Client: The target is the capsular polysaccharide assembling protein CapF C-terminal domain-containing protein, from bacteria.

Target sequence: MKMNVDNRGSFTELVHTLNCGQVSINISKPGITKGEHWHNTKWEQFIVVSGHGLIQLRKEGTDEVLDYEVSGDKIQSVIMLPGYTHNIINLSDTEDLVTVMYCNEIFDPNRPDTYFDKVEK

Starting minibinder: GLSFSELADRYENLLKDIFRRGKGKKTISKKDVKALEKLAKRMLKKAGGDKKKIAMAKAFLTLARVFRKDPEKFGALREFFAQFGIVN

Here is the predicted structure of the unmutated complex.
């Protein structure tokens, strides 16, 4: 799933290149959590450009959860390394969370490389 | 007229061009924001009832409107794209 639309929001590819992956825009409705997965080889980098959110990471096989509160008011990026399950949570009750996401691989439906595991057990 | 996919390609190419031209700049021009917004609106019109096309057009429109509301987000987002070789 690298493009998805439902009542929780949308994830839309914005740009990709032949050799260096893809950039997508994700829109999460108020209160929505996206993610809850890890990758074996893919890594991602998120930059929140509008709204107020929380990005959580946990290395597979460990218990420590790393919290990154993010907002469009101060642009900063968070990197999701392979082997880290991650999510992104819209902390607002009223506003969409708009996130620009880089993935170093272009989505291949024959090799999704995406494994469910909740960040908080 | 242009198809939905041709409009999307134009939006993507315009965005890349804006980032290339904007090396070292903190803000995106009003002219460039209007051009992105216009393309996204054309995509929305061309999407018809196709749920995926509507969502894509709305996402492109949302990005343009983020820039319209706060043009100074341009610099940070350009550096984000540039670090991965997507623009120069």
């Amino acid at each position: 799933m690298k493009m998805n639309v439902d009542n929780r929001g949308s994830f839309t590819e914005l740009v990709h290149t032949l050799n260096c992956g893809q950039v997508s825009i994700n829109i999460s409705k108020p209160g929505i959590t996206k993610g809850e997965h890890w990758h074996n080889t893919k890594w991602e980098q998120f930059i929140v450009v509008s709204g107020h959110g929380l990005i959580q990471l946990r290395k597979e096989g460990t218990d420590e959860v790393l919290d990154y509160e993010v907002s469009g008011d101060k642009i900063q990026s968070v990197i999701m390394l392979p082997g880290y399950t991650h999510n992104i949570i819209n902390l607002s009750d009223t506003e969409d969370l708009v996130t620009v996401m880089y993935c170093n691989e272009i989505f291949d439906p024959n090799r999704p490389d995406t494994y469910f595991d909740k960040v908080e057990k | 007229g242009l198809s939905f996919s041709e409009l999307a390609d134009r939006y993507e190419n315009l965005l890349k061009d804006i980032f290339r031209r904007g090396k070292g700049k903190k803000t995106i021009s009003k002219k460039d924001v209007k051009a992105l917004e216009k393309l996204a609106k054309r995509m929305l019109k061309k999407a018809g009832g196709d749920k995926k096309k509507i969502a894509m057009a709305k996402a492109f429109l949302t990005l343009a409107r983020v820039f319209r509301k706060d043009p100074e987000k341009f610099g940070a987002l350009r550096e984000f794209f540039a670090q991965f070789g997507i623009v120069n």

Consultant: All structures and outcomes here are computed predictions rather than measurements.

Client: The first trial puts isoleucine in place of the binder's Val66, which touches target Val49 from helix 3. What happens?

Consultant: Predicted affinity rises, and this becomes the current lead. Isoleucine keeps that contact and reaches target Ser50 and Val98, so its extra carbon probably fills spare room against these strands.

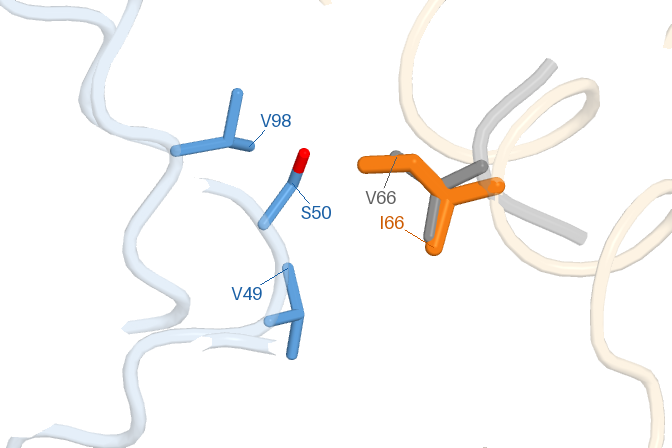
Isoleucine (orange) in place of Val66 (gray), with target Val49, Ser50 and Val98 in blue. Only one of the repeated predictions is pictured each time, with dashes for its possible hydrogen bonds; the description keeps to bonds found in a majority of the models.

Client: What about glutamate in place of Ala59, which grazes target Ile25 and Ile27 from the same helix?

Consultant: It is predicted to bind far more weakly. Glutamate meets both isoleucines and hydrogen-bonds to target Ser10, but the binder shifts. A long, charged side chain likely fits poorly against this hydrophobic patch.

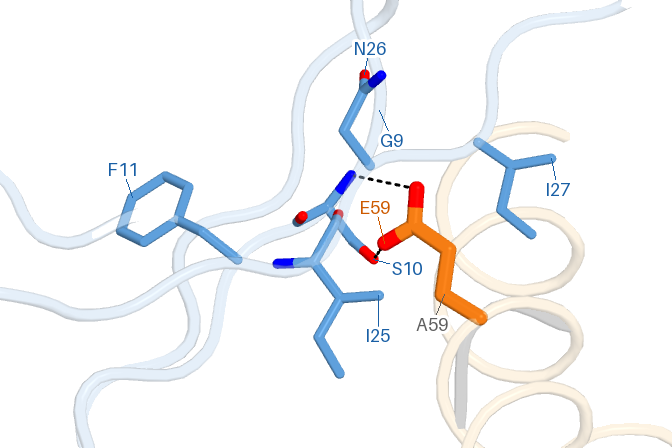
Glutamate in place of Ala59, near target Ser10, Ile25 and Ile27.

Client: In helix 4, Leu77 rests on target Ile47, Val49 and Val100. How does phenylalanine fare in its place?

Consultant: It underperforms in silico. The ring touches the same three residues, but binder Phe80 rearranges and Ile66 loses target Val49, suggesting that the bulk disturbs neighboring packing.

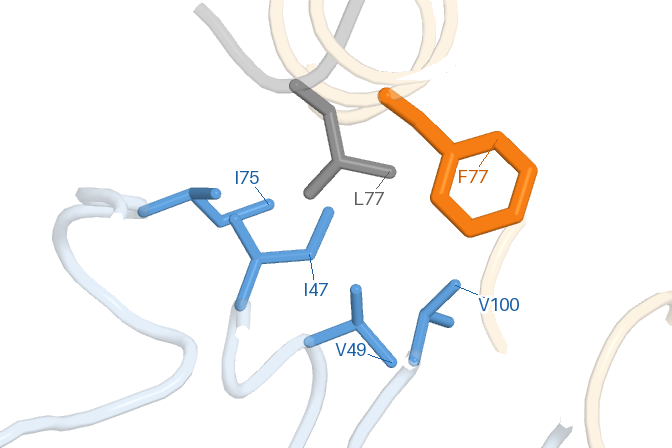
Phenylalanine in place of Leu77, with target Ile47, Val49 and Val100.

Client: And lysine in place of Arg65, a helix 3 residue with no consistent target contact?

Consultant: Predicted affinity is essentially unchanged. Lysine finds no partner either, and it preserves the positive charge.

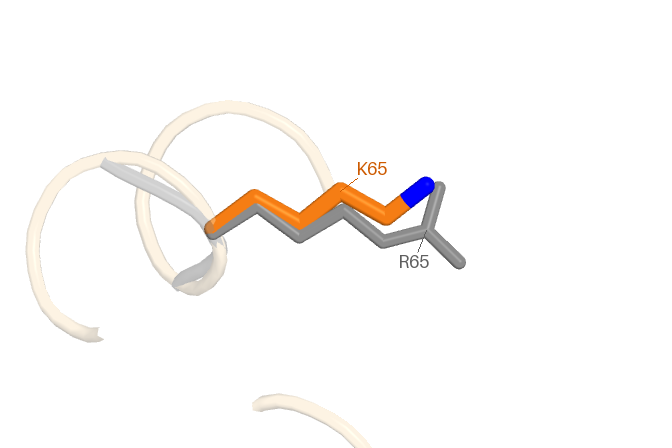
Lysine in place of Arg65, with no target residue close enough to show.

Client: Next is tryptophan in place of Ile86, a loop residue lying against target Tyr102.

Consultant: The predicted effect is neutral. Tryptophan keeps that contact and adds target Trp43, so there seems to be room for a large ring but little reward.

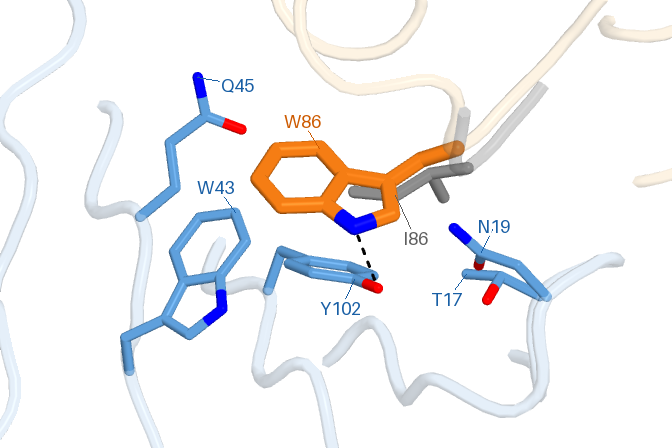
Tryptophan in place of Ile86, beside target Trp43 and Tyr102.

Client: Thr62, in helix 3, touches target Ile27 and Val98. What does isoleucine do in its place?

Consultant: It ties with the current lead in silico, touching only target Val98. Both side chains branch near the backbone, which may make them interchangeable here.

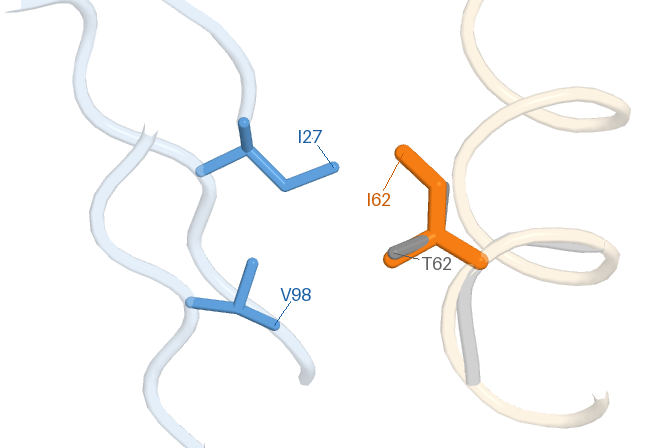
Isoleucine in place of Thr62, with target Ile27 and Val98.

Client: Now a pair: threonine in place of Lys73 and tyrosine in place of Gly85. The helix 4 lysine hydrogen-bonds to the backbone of target Val49 and Gly72, while the loop glycine has no regular partner.

Consultant: Predicted affinity falls sharply. Threonine touches target Val49 but makes neither hydrogen bond, and tyrosine gains no lasting contact. Losing lysine's reach is a plausible cause, though neither replacement is tested alone.

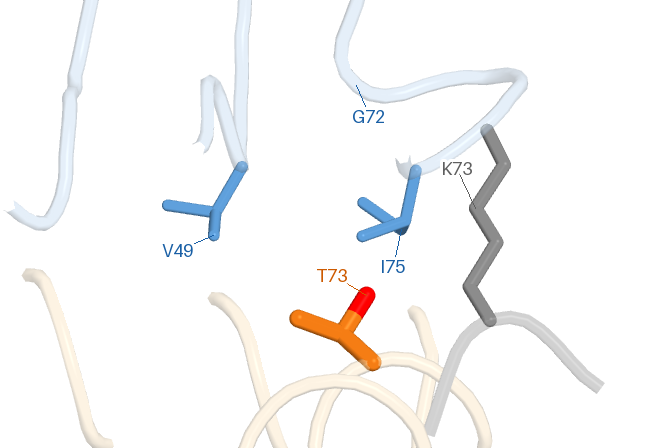
Threonine in place of Lys73, near target Val49, Gly72 and Ile75.

Client: What about glutamate in place of Leu77 with serine in place of Phe80? The leucine covers target Ile47, Val49 and Val100. The phenylalanine touches target Ile47, Ile75, Gln76 and Ser77, and its backbone hydrogen-bonds to target Gln45.

Consultant: This variant is far less likely to bind, by the model. It cannot be placed reliably on the target, so its contacts are unknown. Together, the polar side chains probably strip helix 4 of much of its hydrophobic grip.

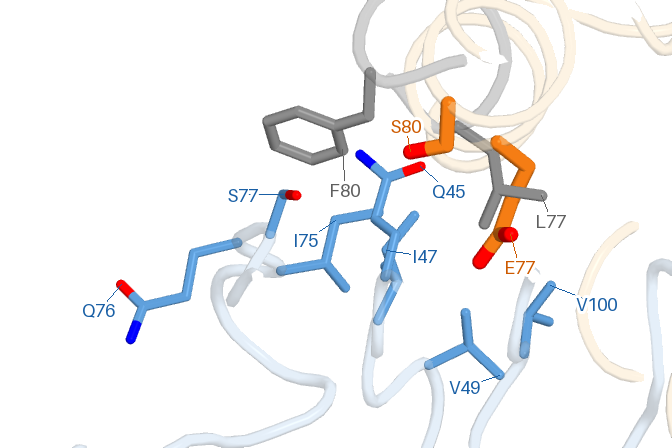
Glutamate in place of Leu77 and serine in place of Phe80, overlaid on the earlier pose near target Ile47, Ile75 and Val100.

Client: Suppose it is leucine in place of that same Phe80, with serine in place of Phe60, a helix 3 residue lacking stable target contact in the current lead?

Consultant: Predicted binding holds level. Leucine keeps the backbone hydrogen bond and touches target Ile47, Ile75 and Gln76, while serine brushes target Leu14. Binder helix 1 also gains contacts with target Val15 and His16. An aliphatic side chain may suffice at position 80, although those gains could mask a cost.

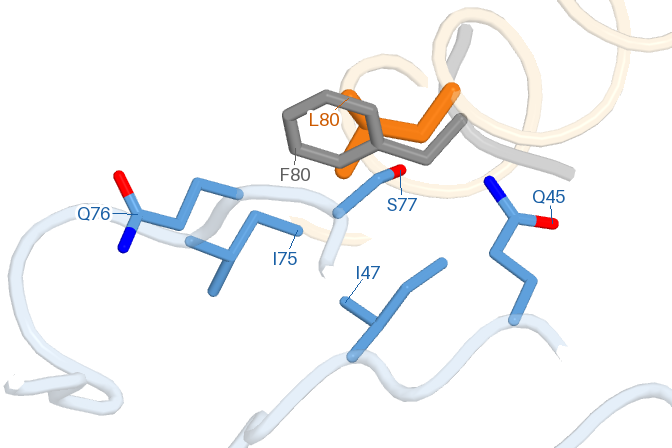
Leucine in place of Phe80, with target Gln45, Ile47, Ile75 and Gln76.

Client: How about phenylalanine in place of Thr62, over target Ile27 and Val98?

Consultant: The predicted effect is strongly negative. The ring settles on target Ser50 and Val98, and binder Ile66 loses both. Since isoleucine is tolerated at position 62, crowding is a likelier cause than the missing hydroxyl.

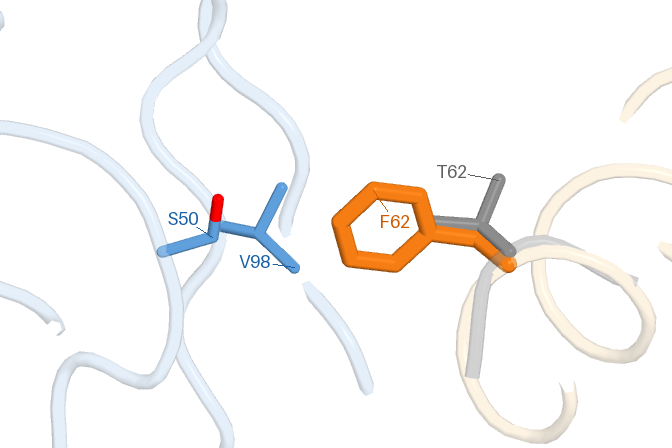
Phenylalanine in place of Thr62, beside target Ser50 and Val98.

Client: And methionine in place of Ala59, with its light touch on target Ile25 and Ile27?

Consultant: Predicted affinity drops steeply. Methionine contacts both, plus target Thr12, but binder Thr62 loses target Val98 and binder Ile66 loses target Val49. Methionine is uncharged, so size is probably the problem it shares with glutamate.

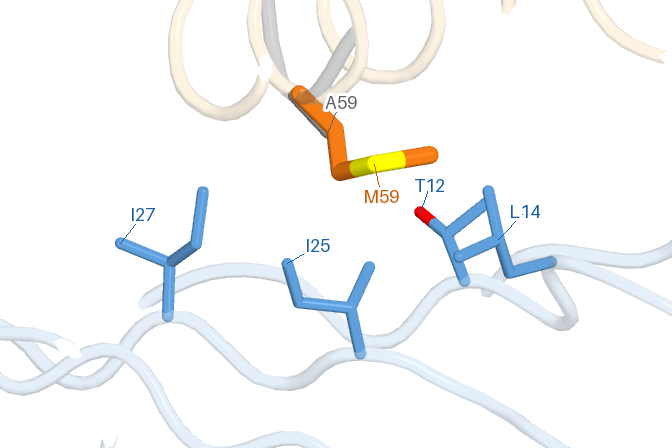
Methionine in place of Ala59, with target Thr12, Ile25 and Ile27.

Client: Another trial combines tyrosine in place of that Ala59 with leucine in place of Phe81, which meets target Val23, Ile47 and Val100 from helix 4.

Consultant: The pair underperforms badly in silico. Tyrosine lies on target Ile25 and Ile27, leucine retains only target Val23, and the binder moves. This fits a shortage of room at position 59, but losing the ring at 81 may contribute.

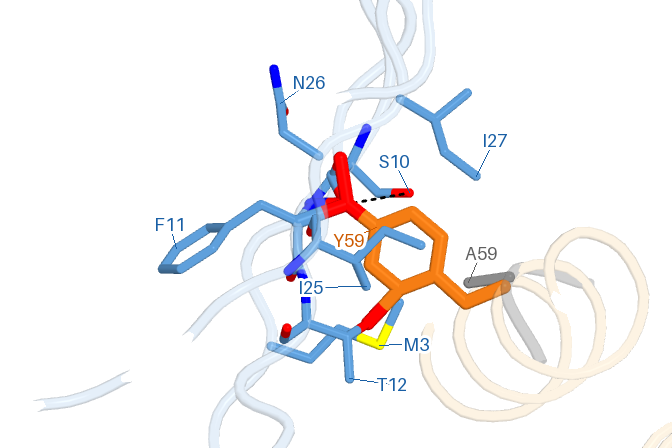
Tyrosine in place of Ala59, near target Thr12, Ile25 and Ile27.

Client: What of alanine in place of Gly85, the loop residue without a regular partner?

Consultant: It makes no appreciable difference to predicted binding. The methyl group skims target Thr17, Leu18 and Asn19, probably too lightly to matter, and binder Phe80 loses its backbone hydrogen bond without evident cost.

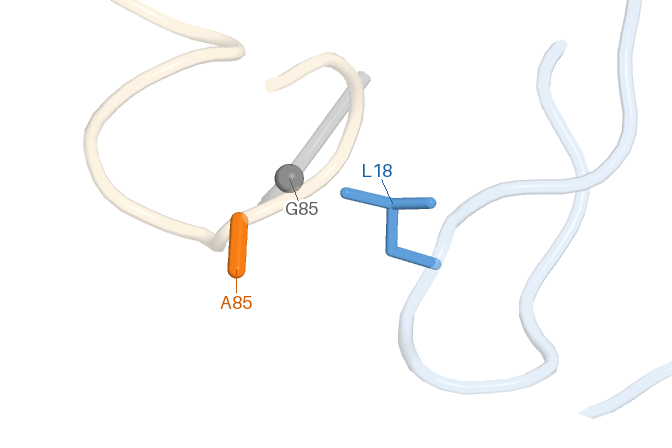
Alanine in place of Gly85, beside target Leu18.

Client: And leucine in place of that unengaged Gly85?

Consultant: Again, predicted affinity stays about the same. Leucine reaches target Val15, and target Tyr102 gains binder Phe81 and Phe84 while losing binder Ile86. With other contacts also lost, the changes may cancel out.

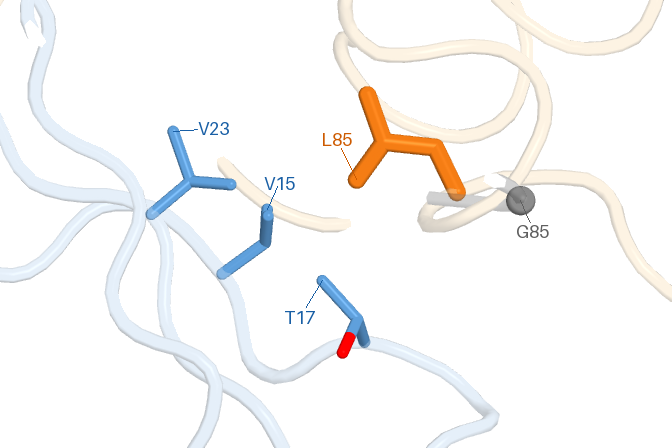
Leucine in place of Gly85, with target Val15, Thr17 and Val23.

Client: Next come leucine in place of Lys16, in helix 1, and alanine in place of Met56, in helix 3. Neither old residue consistently touches the target in the current lead.

Consultant: This design is predicted to bind more tightly and becomes the current lead, keeping Ile66. Leucine rests on target Val15, and alanine on target Met3 and Thr12. Binder Phe4, Ala8 and Tyr11 gain target Met1, Met3 and Leu14 between them. A hydrophobic residue at 16 and less bulk at 56 may let helix 1 settle against the target, but the credit belongs to the pair.

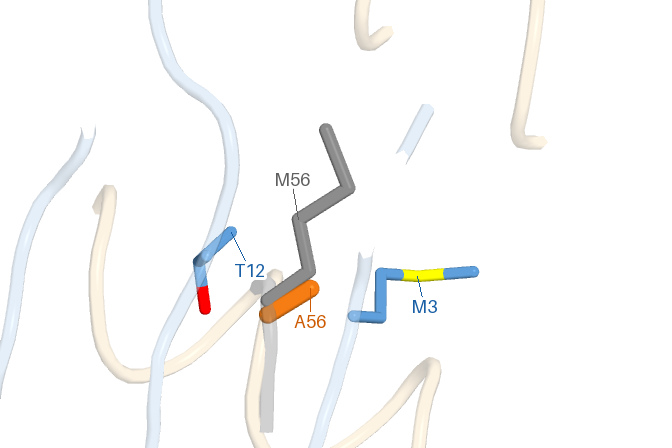
Alanine in place of Met56, with target Met3 and Thr12.

Client: What happens with glycine in place of Lys51, which just grazes target Val5 from helix 3?

Consultant: It matches the current lead in silico. Glycine makes the same glancing contact, suggesting that the lysine side chain adds little at the interface.

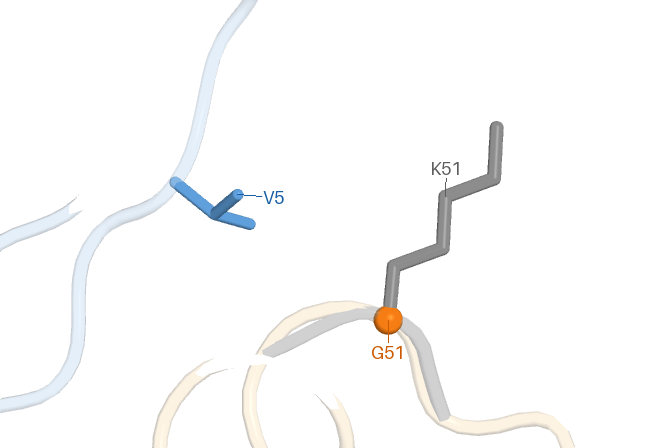
Glycine in place of Lys51, near target Val5.

Client: And glutamine in place of Glu12? That helix 1 residue touches target Val15 and hydrogen-bonds to the backbone of target His16.

Consultant: The predicted effect is negligible. Glutamine bonds instead to the backbone of target Glu13 and Leu14 and leans on the latter, while the binder loses some packing elsewhere, including on target Ile25. One arrangement apparently compensates for the other.

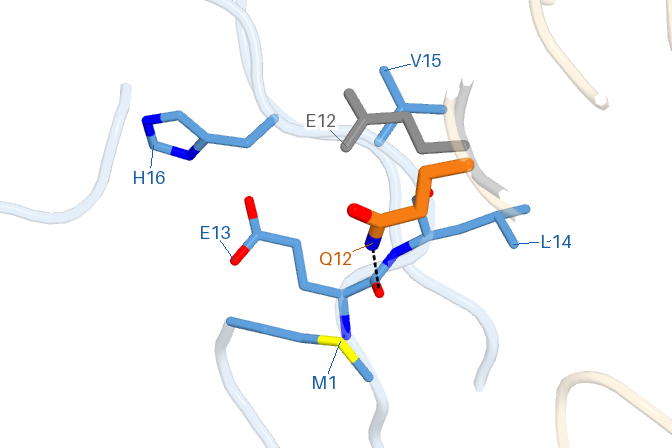
Glutamine in place of Glu12, with target Glu13, Leu14, Val15 and His16.

Client: Which design ranks best overall?

Consultant: The one with leucine in place of Lys16, alanine in place of Met56 and isoleucine in place of Val66. It is predicted to bind far more tightly than the start, with a confidently modelled interface.

Its sequence: GLSFSELADRYENLLLDIFRRGKGKKTISKKDVKALEKLAKRMLKKAGGDKKKIAAAKAFLTLARIFRKDPEKFGALREFFAQFGIVN

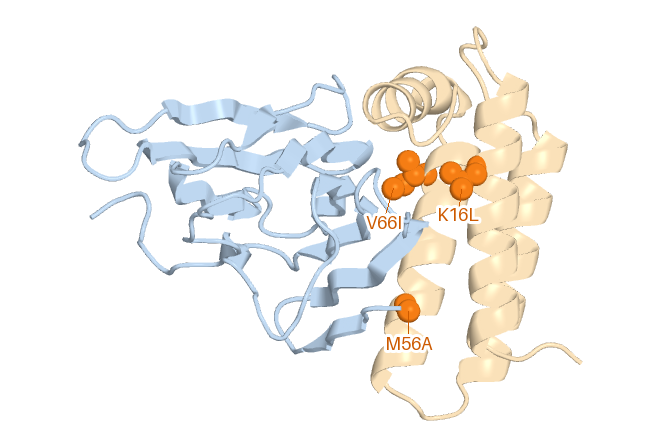
The final complex, with the target pale blue, the binder pale orange and the side chains that differ from the start as orange spheres.

Client: So what does this target want from a binder?

Consultant: The predictions favor a broad, mostly hydrophobic face laid across the target's strands. In helix 4, Leu77, Phe80, Phe81 and Phe84 cover a surface including target Val23, Trp43, Ile47, Val100 and Tyr102. Leucine is preferred to phenylalanine at 77, while either may serve at 80. Binder Lys73 seems worth keeping for its hydrogen bond to the target's backbone.

In helix 3, size appears to matter most: alanine at 59 against target Ile25, a modest branched residue at 62, and isoleucine at 66 against target Ser50 and Val98. Binder Phe60 and Leu63 cover target Leu14 and Ile25. Alanine at 56 paired with leucine at 16 is also favored, with helix 1 engaging the target's N-terminal stretch.

The predictions argue against enlarging binder position 59, putting a bulky ring at 62 or 77, or making 77 and 80 polar together. Positions 12, 51, 65, 85 and 86 tolerate the single replacements tried without benefiting, so an added contact alone does not promise higher predicted affinity.